An antibody Fv against the transposon-encoded protein TnpW

The starting design was an antibody Fv that set loops from its heavy chain (HC) and light chain (LC) against a lysine- and arginine-rich face of the bacterial transposon-encoded protein TnpW.

Target sequence: MPKTRYEVPEIDVKVSGGQKKFVRYKEGVELYSLGRHTFEVIAKEAGAVYRVKRCVLVNTQKVDEYLENFCDGNNPSI

Starting design: VH: QVQLQQSGPRLVRPSQTLSLTCAISGDSVSSTAASWSWIRQSPSRGLEWLGRTYYRSKWYNDYAVSVKSRITVNPDTSRNQFTLQLNSVTPEDTALYYCARDDLDSIEGAFDYWGQGTLVTVSS VL: QSALTQPASVSGSPGQSITISCTGTSSEGVDIDYATWYQQHPDKAPKVLLYYDEWRSSGVSSRFSGSKSGNTASLTISGLQAEDQADYHCSSVTSSDNPVFGGGTKLTVL

Predicted starting complex, target first:
């Protein structure tokens, strides 16, 4: 018998996380585990901030790409 | 630091146009990170957002439904200011008028700077 | 009428805690967006206290806290002090995508 949605417990937990391309600032701070000011700066430096009317969204793909610049494996002189 | 300085007449006759100016220092009216609003306050209505102007490759306006037929908010980039025009005023338009910045560039995303307020009385 | 409902007044004694509610009306939309709270002393413009329902603005005392449950945001002031006597306004964005304010709450410190 094929499994139902109730027999796959993580499917209900994962619904919001699978393809989240844009987040609100609060969601981004929580997602990236950064300080509020730090996340704001990183989102702006990544060119990831979008303003749609009053709503502010952050593109997580652009933030992820930008954060690769801070990988210690990419900075051999440290 | 941002400062908003208001100017304009404090007494307006019914059926005339209320005109106010908000001069900006420490920021640009054409900043793509902000929008520029007019908000009024009265004992009967509390705070009431009226409208805004903002720049996103071109100029945009949004207006509250309650005033959209009578309101215009215009930027003036050469003087770094924005204006309110409210046509056909009645005594119900008597209020303390504020200009304010909505800073969408900051994580706060709120009206973070306000003008000093202008009490406008509409009466004969 | 206001799309956000606040009590007209609340009062408390120094050292007590008080809570101010802000509820979106069902006729304006089911869910309000993140709430912002402003403090306004007499003859002054409003000042931001909280944003994103619960985050304090820079320099705001930890005595101010916020929460939201369903369509109701709440501002709590603990350790009430005389200087907390002011008007308190909530703001949000409803389904119309424009800013809206609550009617305001006058806090009296007895």

All structures and binding outcomes here were computed, and none was measured. Numbering is sequential along each chain, and binder residues carry HC or LC while target residues have no prefix.

In CDR-H3, HC Asp102 formed a salt bridge with Arg54, HC Leu104 lay against Arg51 and Arg54, HC Asp105 paired with Lys44 and Arg51, and HC Ile107 met the helical residues Tyr25, Arg36 and Glu40. LC Tyr34, LC Tyr52, LC Glu54 and LC Trp55 gathered around Lys26, while CDR-L3 reached the loop carrying Lys53 and Arg54. Each trial edited the best design so far, called the incumbent.

Trial 1. LC Y34R replaced a CDR-L1 ring lying against Arg24 and Lys26, and LC W55P replaced a CDR-L2 indole touching Lys26, Val29 and Arg36. The variant was a poorer predicted binder than the start. It could not be placed reliably on the target. An added positive charge beside basic residues and the loss of two aromatic surfaces were both plausible causes.

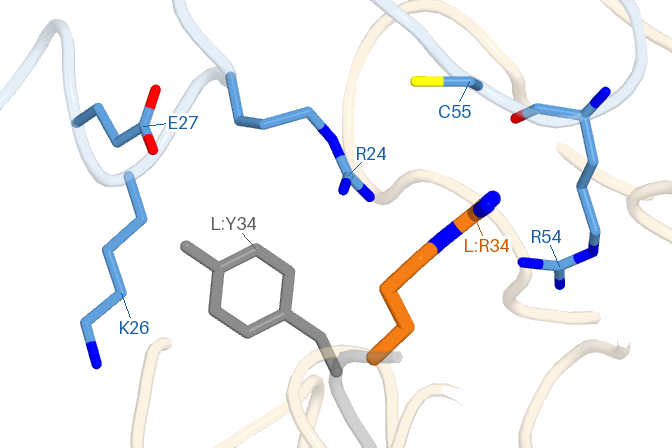
LC Y34R near Arg24, Lys26 and Glu27, with the variant laid onto the earlier pose, the old side chain gray, the new one orange and target residues blue. The close-ups each come from a single predicted structure, whose polar contacts are dashed; the description keeps to bonds found in a majority of the models.

Trial 2. LC W55F alone put a smaller aromatic ring where tryptophan had spanned Lys26, Val29 and Arg36. This gave a poorer predicted binder, again without a dependable pose. Aromatic character was apparently not enough, and the breadth of the indole may have mattered.

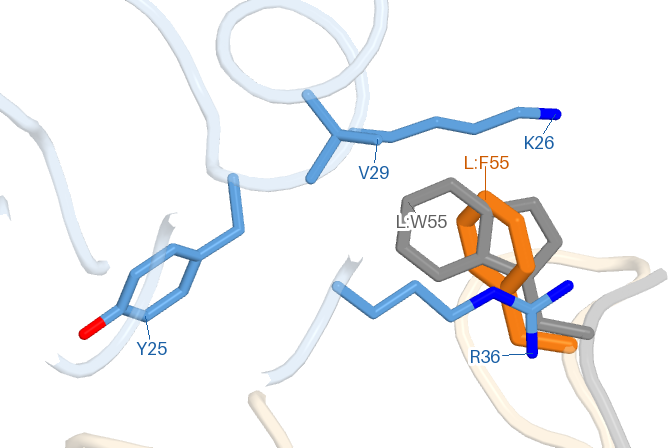
LC W55F beside Lys26, Val29 and Arg36, with the variant laid onto the earlier pose.

Trial 3. HC G109S changed a CDR-H3 glycine that only grazed Arg54, and LC P99D changed a CDR-L3 proline resting against the same arginine. The pair made a better predicted binder and became the incumbent. LC Asp99 kept the contact and added a salt bridge, while HC Ser109 remained at the margin. The pose shifted, bringing HC Ala33 against Arg51, HC Tyr54 against Lys53 and LC Asp97 into a salt bridge with Lys53, and separating HC Arg56 from the like-charged Arg51. Improved charge matching probably helped, though neither edit could be credited alone.

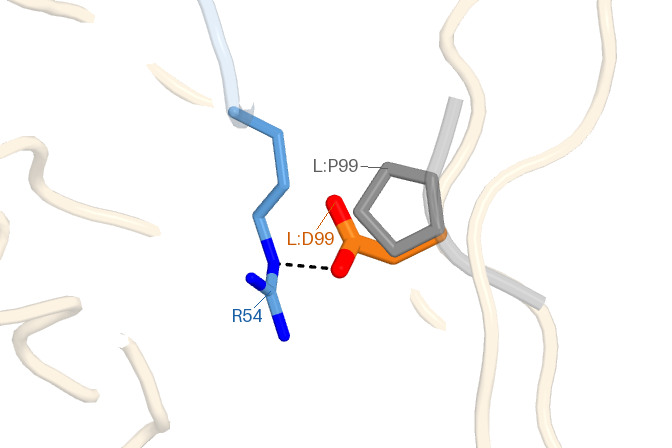
LC P99D beside Arg54, with the old binder laid onto the new pose.

Trial 4. LC W55F, at the position covering Lys26, Val29 and Arg36, was combined with LC S95D, at a CDR-L3 serine with no stable target contact. The result was a poorer predicted binder than the new incumbent. No trustworthy pose emerged. Given trial 2, the phenylalanine could have accounted for the loss, leaving the aspartate's effect unknown.

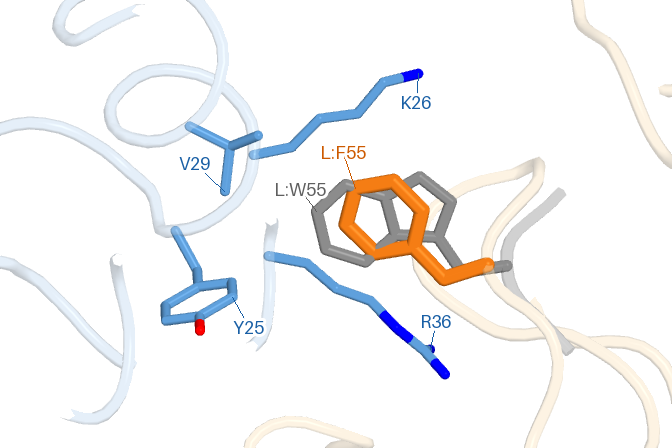
LC W55F with Tyr25, Lys26, Val29 and Arg36.

Trial 5. LC Y52I removed a CDR-L2 tyrosine that lay against Tyr25 and Lys26 and made a backbone hydrogen bond with Lys26. With isoleucine there, the Fv was a poorer predicted binder. Its placement was uncertain, but a short, branched side chain probably could not reproduce the flat surface that the ring had offered this helix.

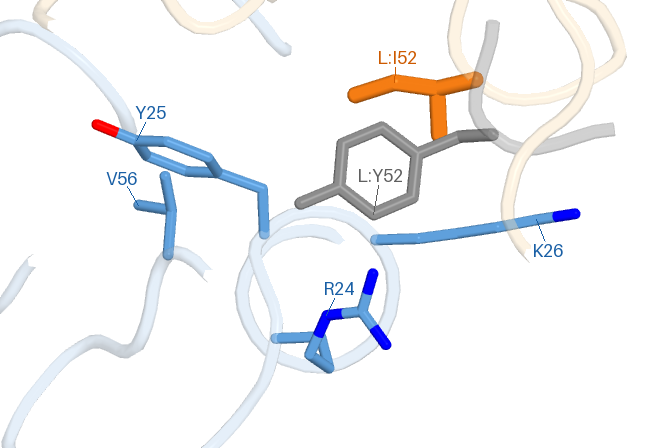
LC Y52I near Arg24, Tyr25 and Lys26.

Trial 6. HC L104Y replaced a leucine that touched Arg51, Arg54 and Val56 and had a backbone hydrogen bond with Arg51. Alongside it, LC S96M changed a serine with no regular target partner. The variant was about as good a predicted binder as the incumbent, which stayed. In a shifted pose, HC Tyr104 touched only Arg51, LC Met96 stayed free, and contacts from HC Ala33 and HC Tyr54 disappeared, as did the LC Tyr52 hydrogen bond. The contacts did not explain why these losses cost so little.

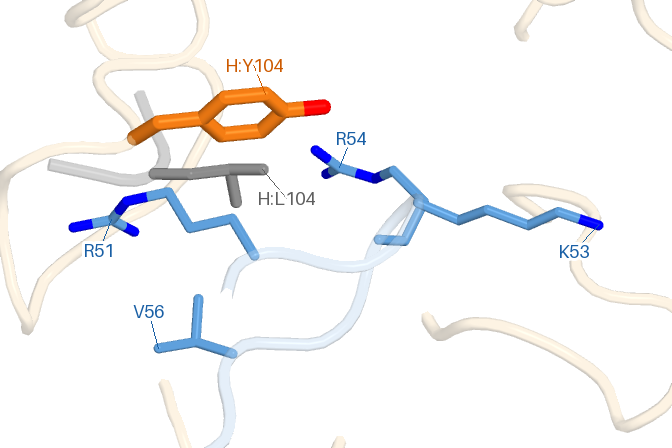
HC L104Y among Arg51, Lys53, Arg54 and Val56.

Trial 7. LC Y51W enlarged a framework tyrosine that just brushed Arg36. A poorer predicted binder resulted. The tryptophan found no lasting contact, and the pose moved, so that HC Leu104 lost its packing against Arg51 and LC Asp99 its packing against Arg54. Extra bulk beside CDR-L2 may have disturbed how the whole Fv sat.

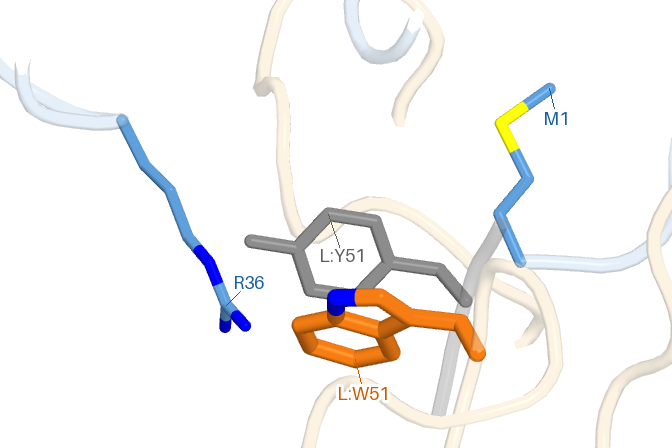
LC Y51W with Met1 and Arg36.

Trial 8. HC D105E lengthened the aspartate that bridged Lys44 and Arg51 and made a backbone hydrogen bond with Lys44, while LC Y52D replaced the ring against Tyr25 and Lys26. This was a far poorer predicted binder, for which no reliable pose was obtained. Losing the ring probably hurt, as in trial 5, and the longer acid may also have fitted less well between its two partners.

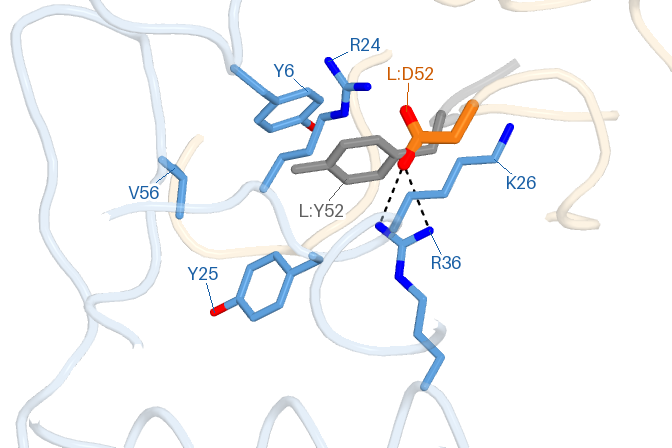
LC Y52D near Arg24, Tyr25, Lys26 and Arg36.

Trial 9. HC A33D put an acid at the CDR-H1 alanine touching Arg51, and LC D99K reversed the charge paired with Arg54. Together they gave a comparable predicted binder, and neither was kept. Neither new side chain held a target contact. The pose shifted and HC Asp102 lost its salt bridge to Arg54, but HC Asp105 gained a backbone hydrogen bond with Tyr25 and contact with Val49. The rearrangement may have compensated, which suggested that the salt bridge from LC Asp99 was not indispensable.

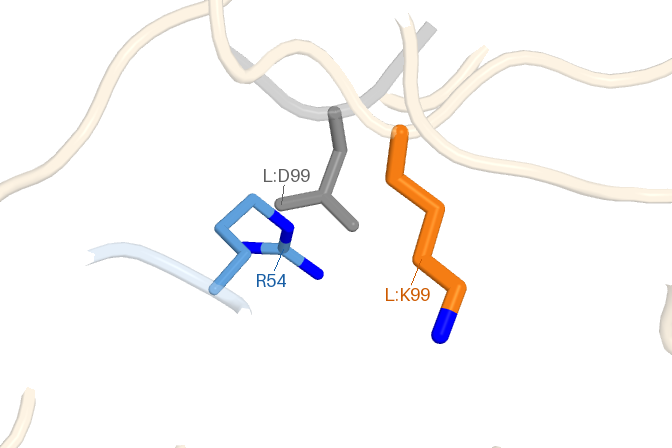
LC D99K beside Arg54.

Trial 10. HC S35L changed a CDR-H1 serine that had no consistent contact with the target. This single edit produced a better predicted binder and was carried forward. The leucine reached Arg54, although LC Asp97 no longer packed against Lys53, nor LC Asp99 against Arg54. Arginine offers an aliphatic stem and a flat guanidinium face as well as a charge, and covering some of that surface was the likely benefit.

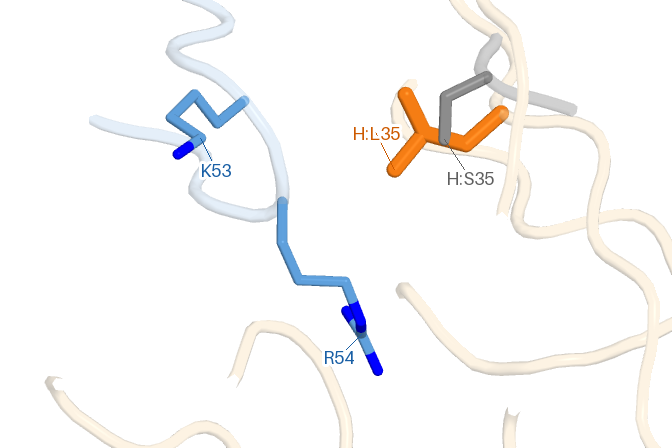
HC S35L beside Lys53 and Arg54.

Trial 11. HC D102L and LC E54D changed two acids, each of which both lay against and formed a salt bridge with its partner, Arg54 and Lys26 respectively. The variant was a better predicted binder and took over as the incumbent. HC Leu102 still lay against Arg54 without the charge pair, whereas LC Asp54 kept only its salt bridge. The two CDR-L3 contacts lost in trial 10 returned, and a backbone hydrogen bond between HC Ile107 and Glu40 went. More nonpolar packing around Arg54 may again have helped, but the edits were not tested separately.

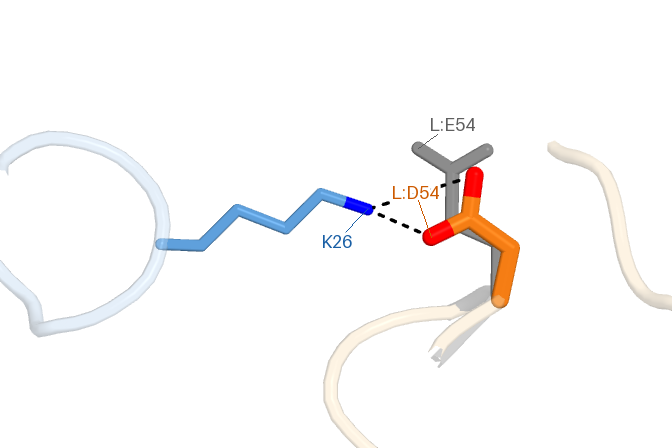
LC E54D beside Lys26.

Trial 12. LC Y52W and LC W55Y exchanged the ring types at two CDR-L2 positions, the first against Tyr25 and Lys26, the second against Lys26, Val29 and Arg36. The swap left a poorer predicted binder. LC Trp52 retained the old contacts and added Arg24, and HC Ile107 regained its hydrogen bond, but LC Tyr55 did not reach Val29. Loss of that hydrophobic contact was a plausible cause, although a cost from LC Trp52 could not be excluded.

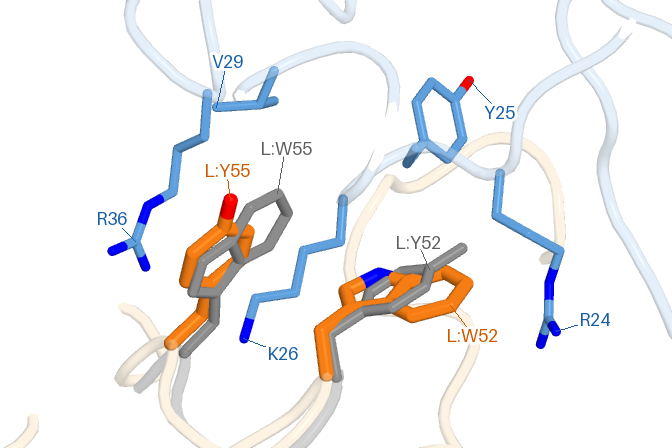
LC Y52W and LC W55Y with Arg24, Tyr25, Lys26, Val29 and Arg36.

Trial 13. HC S109D replaced a serine that by now made a backbone hydrogen bond with Arg54, and LC D97A trimmed an aspartate resting against Lys53. The Fv was neither a better nor a poorer predicted binder, so the incumbent remained. HC Asp109 formed a salt bridge with Arg54 in place of the hydrogen bond, and LC Ala97 touched Tyr6 instead of Lys53. With one acid added and another removed, the effects may have cancelled, or both may have been small.

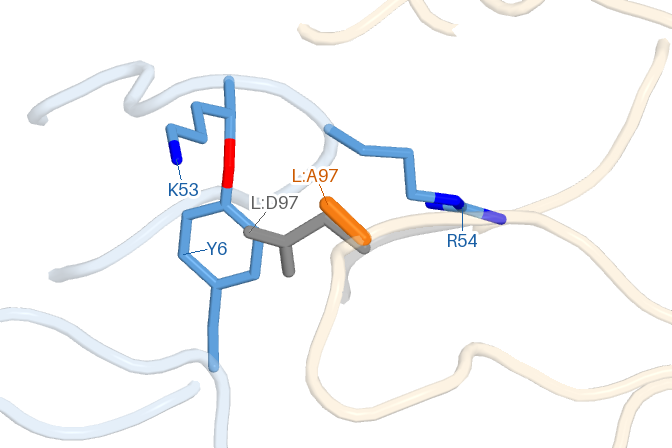
LC D97A near Tyr6, Lys53 and Arg54, with the old binder laid onto the new pose.

Trial 14. LC W55D put an acid in place of the indole over Lys26, Val29 and Arg36, and LC V93W enlarged a CDR-L3 valine touching Arg54. The outcome was a far poorer predicted binder. LC Asp55 formed salt bridges with Lys26 and Arg36 but missed Val29, while LC Trp93 touched Arg54 and Cys55. HC Arg52 lost its packing against Arg54, HC Ile107 its packing against Glu40, and LC Tyr52 its hydrogen bond. The missing indole, crowding near Arg54, or both could have been responsible.

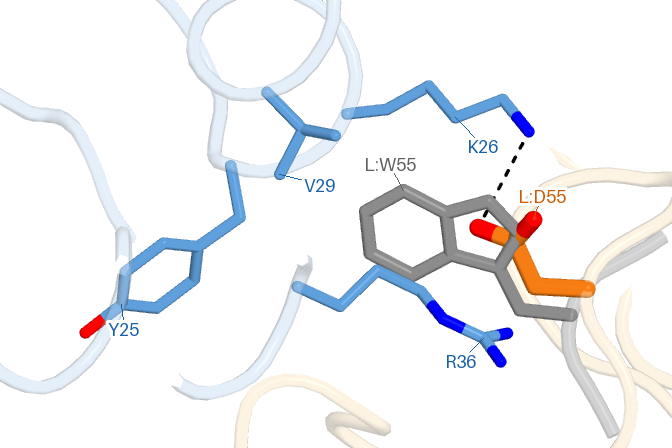
LC W55D with Tyr25, Lys26, Val29 and Arg36.

Trial 15. HC R52Q neutralized a CDR-H2 arginine lying against the like-charged Arg54, and LC W55D again removed the ring across Lys26, Val29 and Arg36. This combination was a poorer predicted binder. HC Gln52 made no persistent contact, and LC Asp55 paired with Lys26 and Arg36 but left Val29 uncovered. Lys53 gained contact with HC Leu35 and a salt bridge with HC Asp62, while CDR-L3 lost some packing. The new charge pairs apparently did not make up for the lost surface.

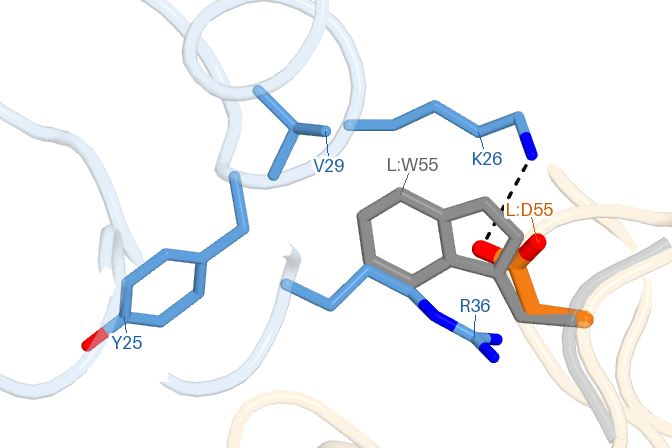
LC W55D near Lys26, Val29 and Arg36.

Trial 16. LC W55D was made alone, isolating the residue that touched Lys26, Val29 and Arg36. It yielded a far poorer predicted binder. The aspartate contacted both basic residues and formed salt bridges with them, but once more Val29 dropped out. Exposed salt bridges often gain little over interactions with water, so broad packing by the indole was probably worth more. The milder loss in trial 15 hinted that HC R52Q had helped in that background.

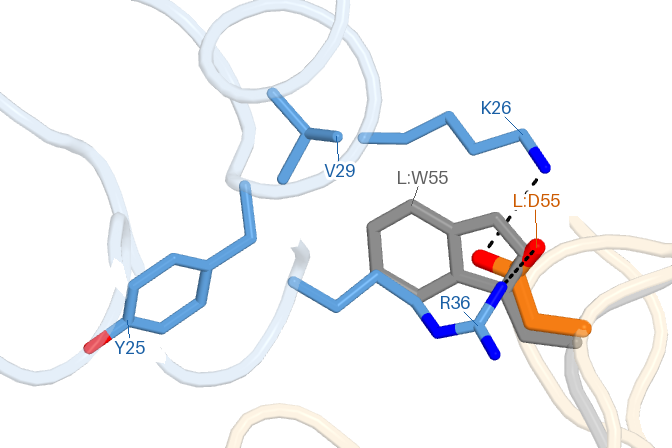
LC W55D beside Tyr25, Lys26, Val29 and Arg36.

Trial 17. HC I107L changed the branching of the side chain against Tyr25 and Glu40, and HC S109F put a ring at the serine that had a backbone hydrogen bond with Arg54. Compared with the incumbent, this was a poorer predicted binder. HC Leu107 added contacts with Arg36 and His37, and HC Phe109 kept the hydrogen bond while reaching Tyr25 and Val56, but HC Leu104 came away from Arg54. Crowding within CDR-H3 was possible, though the contacts alone did not explain the result.

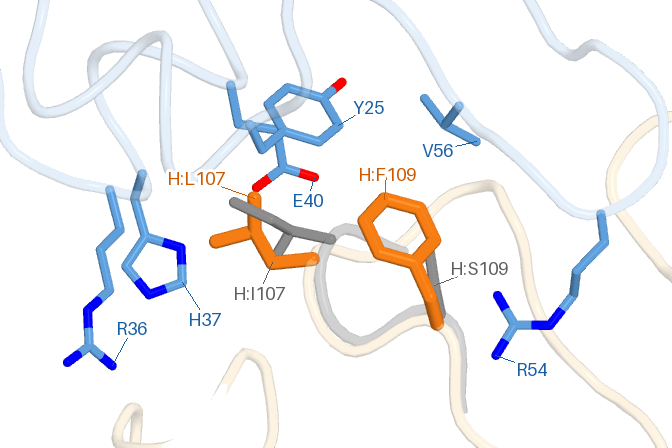
HC I107L and HC S109F with Tyr25, Arg36, His37, Glu40, Arg54 and Val56.

The best design overall was the incumbent from trial 11, carrying HC S35L, HC D102L, HC G109S, LC E54D and LC P99D. It was a far better predicted binder than the start, and its interface was modelled with moderate confidence.

Final design: VH: QVQLQQSGPRLVRPSQTLSLTCAISGDSVSSTAALWSWIRQSPSRGLEWLGRTYYRSKWYNDYAVSVKSRITVNPDTSRNQFTLQLNSVTPEDTALYYCARLDLDSIESAFDYWGQGTLVTVSS VL: QSALTQPASVSGSPGQSITISCTGTSSEGVDIDYATWYQQHPDKAPKVLLYYDDWRSSGVSSRFSGSKSGNTASLTISGLQAEDQADYHCSSVTSSDNDVFGGGTKLTVL

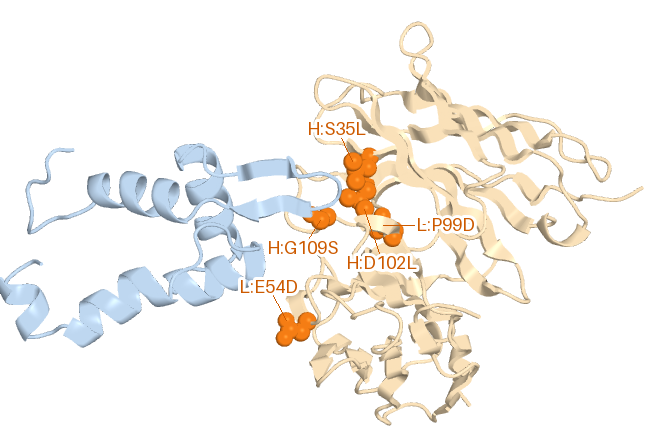
The whole final complex, with the target pale blue, the binder pale orange and the side chains that differ from the start as orange spheres.

On this basic face, the predictions favored packing against the lysines and arginines, supported by a few acids. Around Arg54, the clearest preference was for leucine at HC 35. Leucine at HC 102, serine at HC 109 and aspartate at LC 99 also met that arginine, but each arrived as half of a pair. Nearby, the favored design kept HC Leu104 over Arg51, Arg54 and Val56, the short acid HC Asp105 between Lys44 and Arg51, and HC Ile107 against Tyr25 and Glu40.

Around Lys26, the predictions favored aromatic side chains, above all tryptophan at LC 55, reaching Val29 and Arg36, and tyrosine at LC 52. LC Tyr34 completed that cluster, with LC Asp33 and LC Asp54 pairing with Arg24 and Lys26. The changes to avoid were a smaller residue at LC 55 or LC 52 and added bulk at LC 51. Most of all, the predictions disfavored trading the indole for an acid, even one that formed two salt bridges.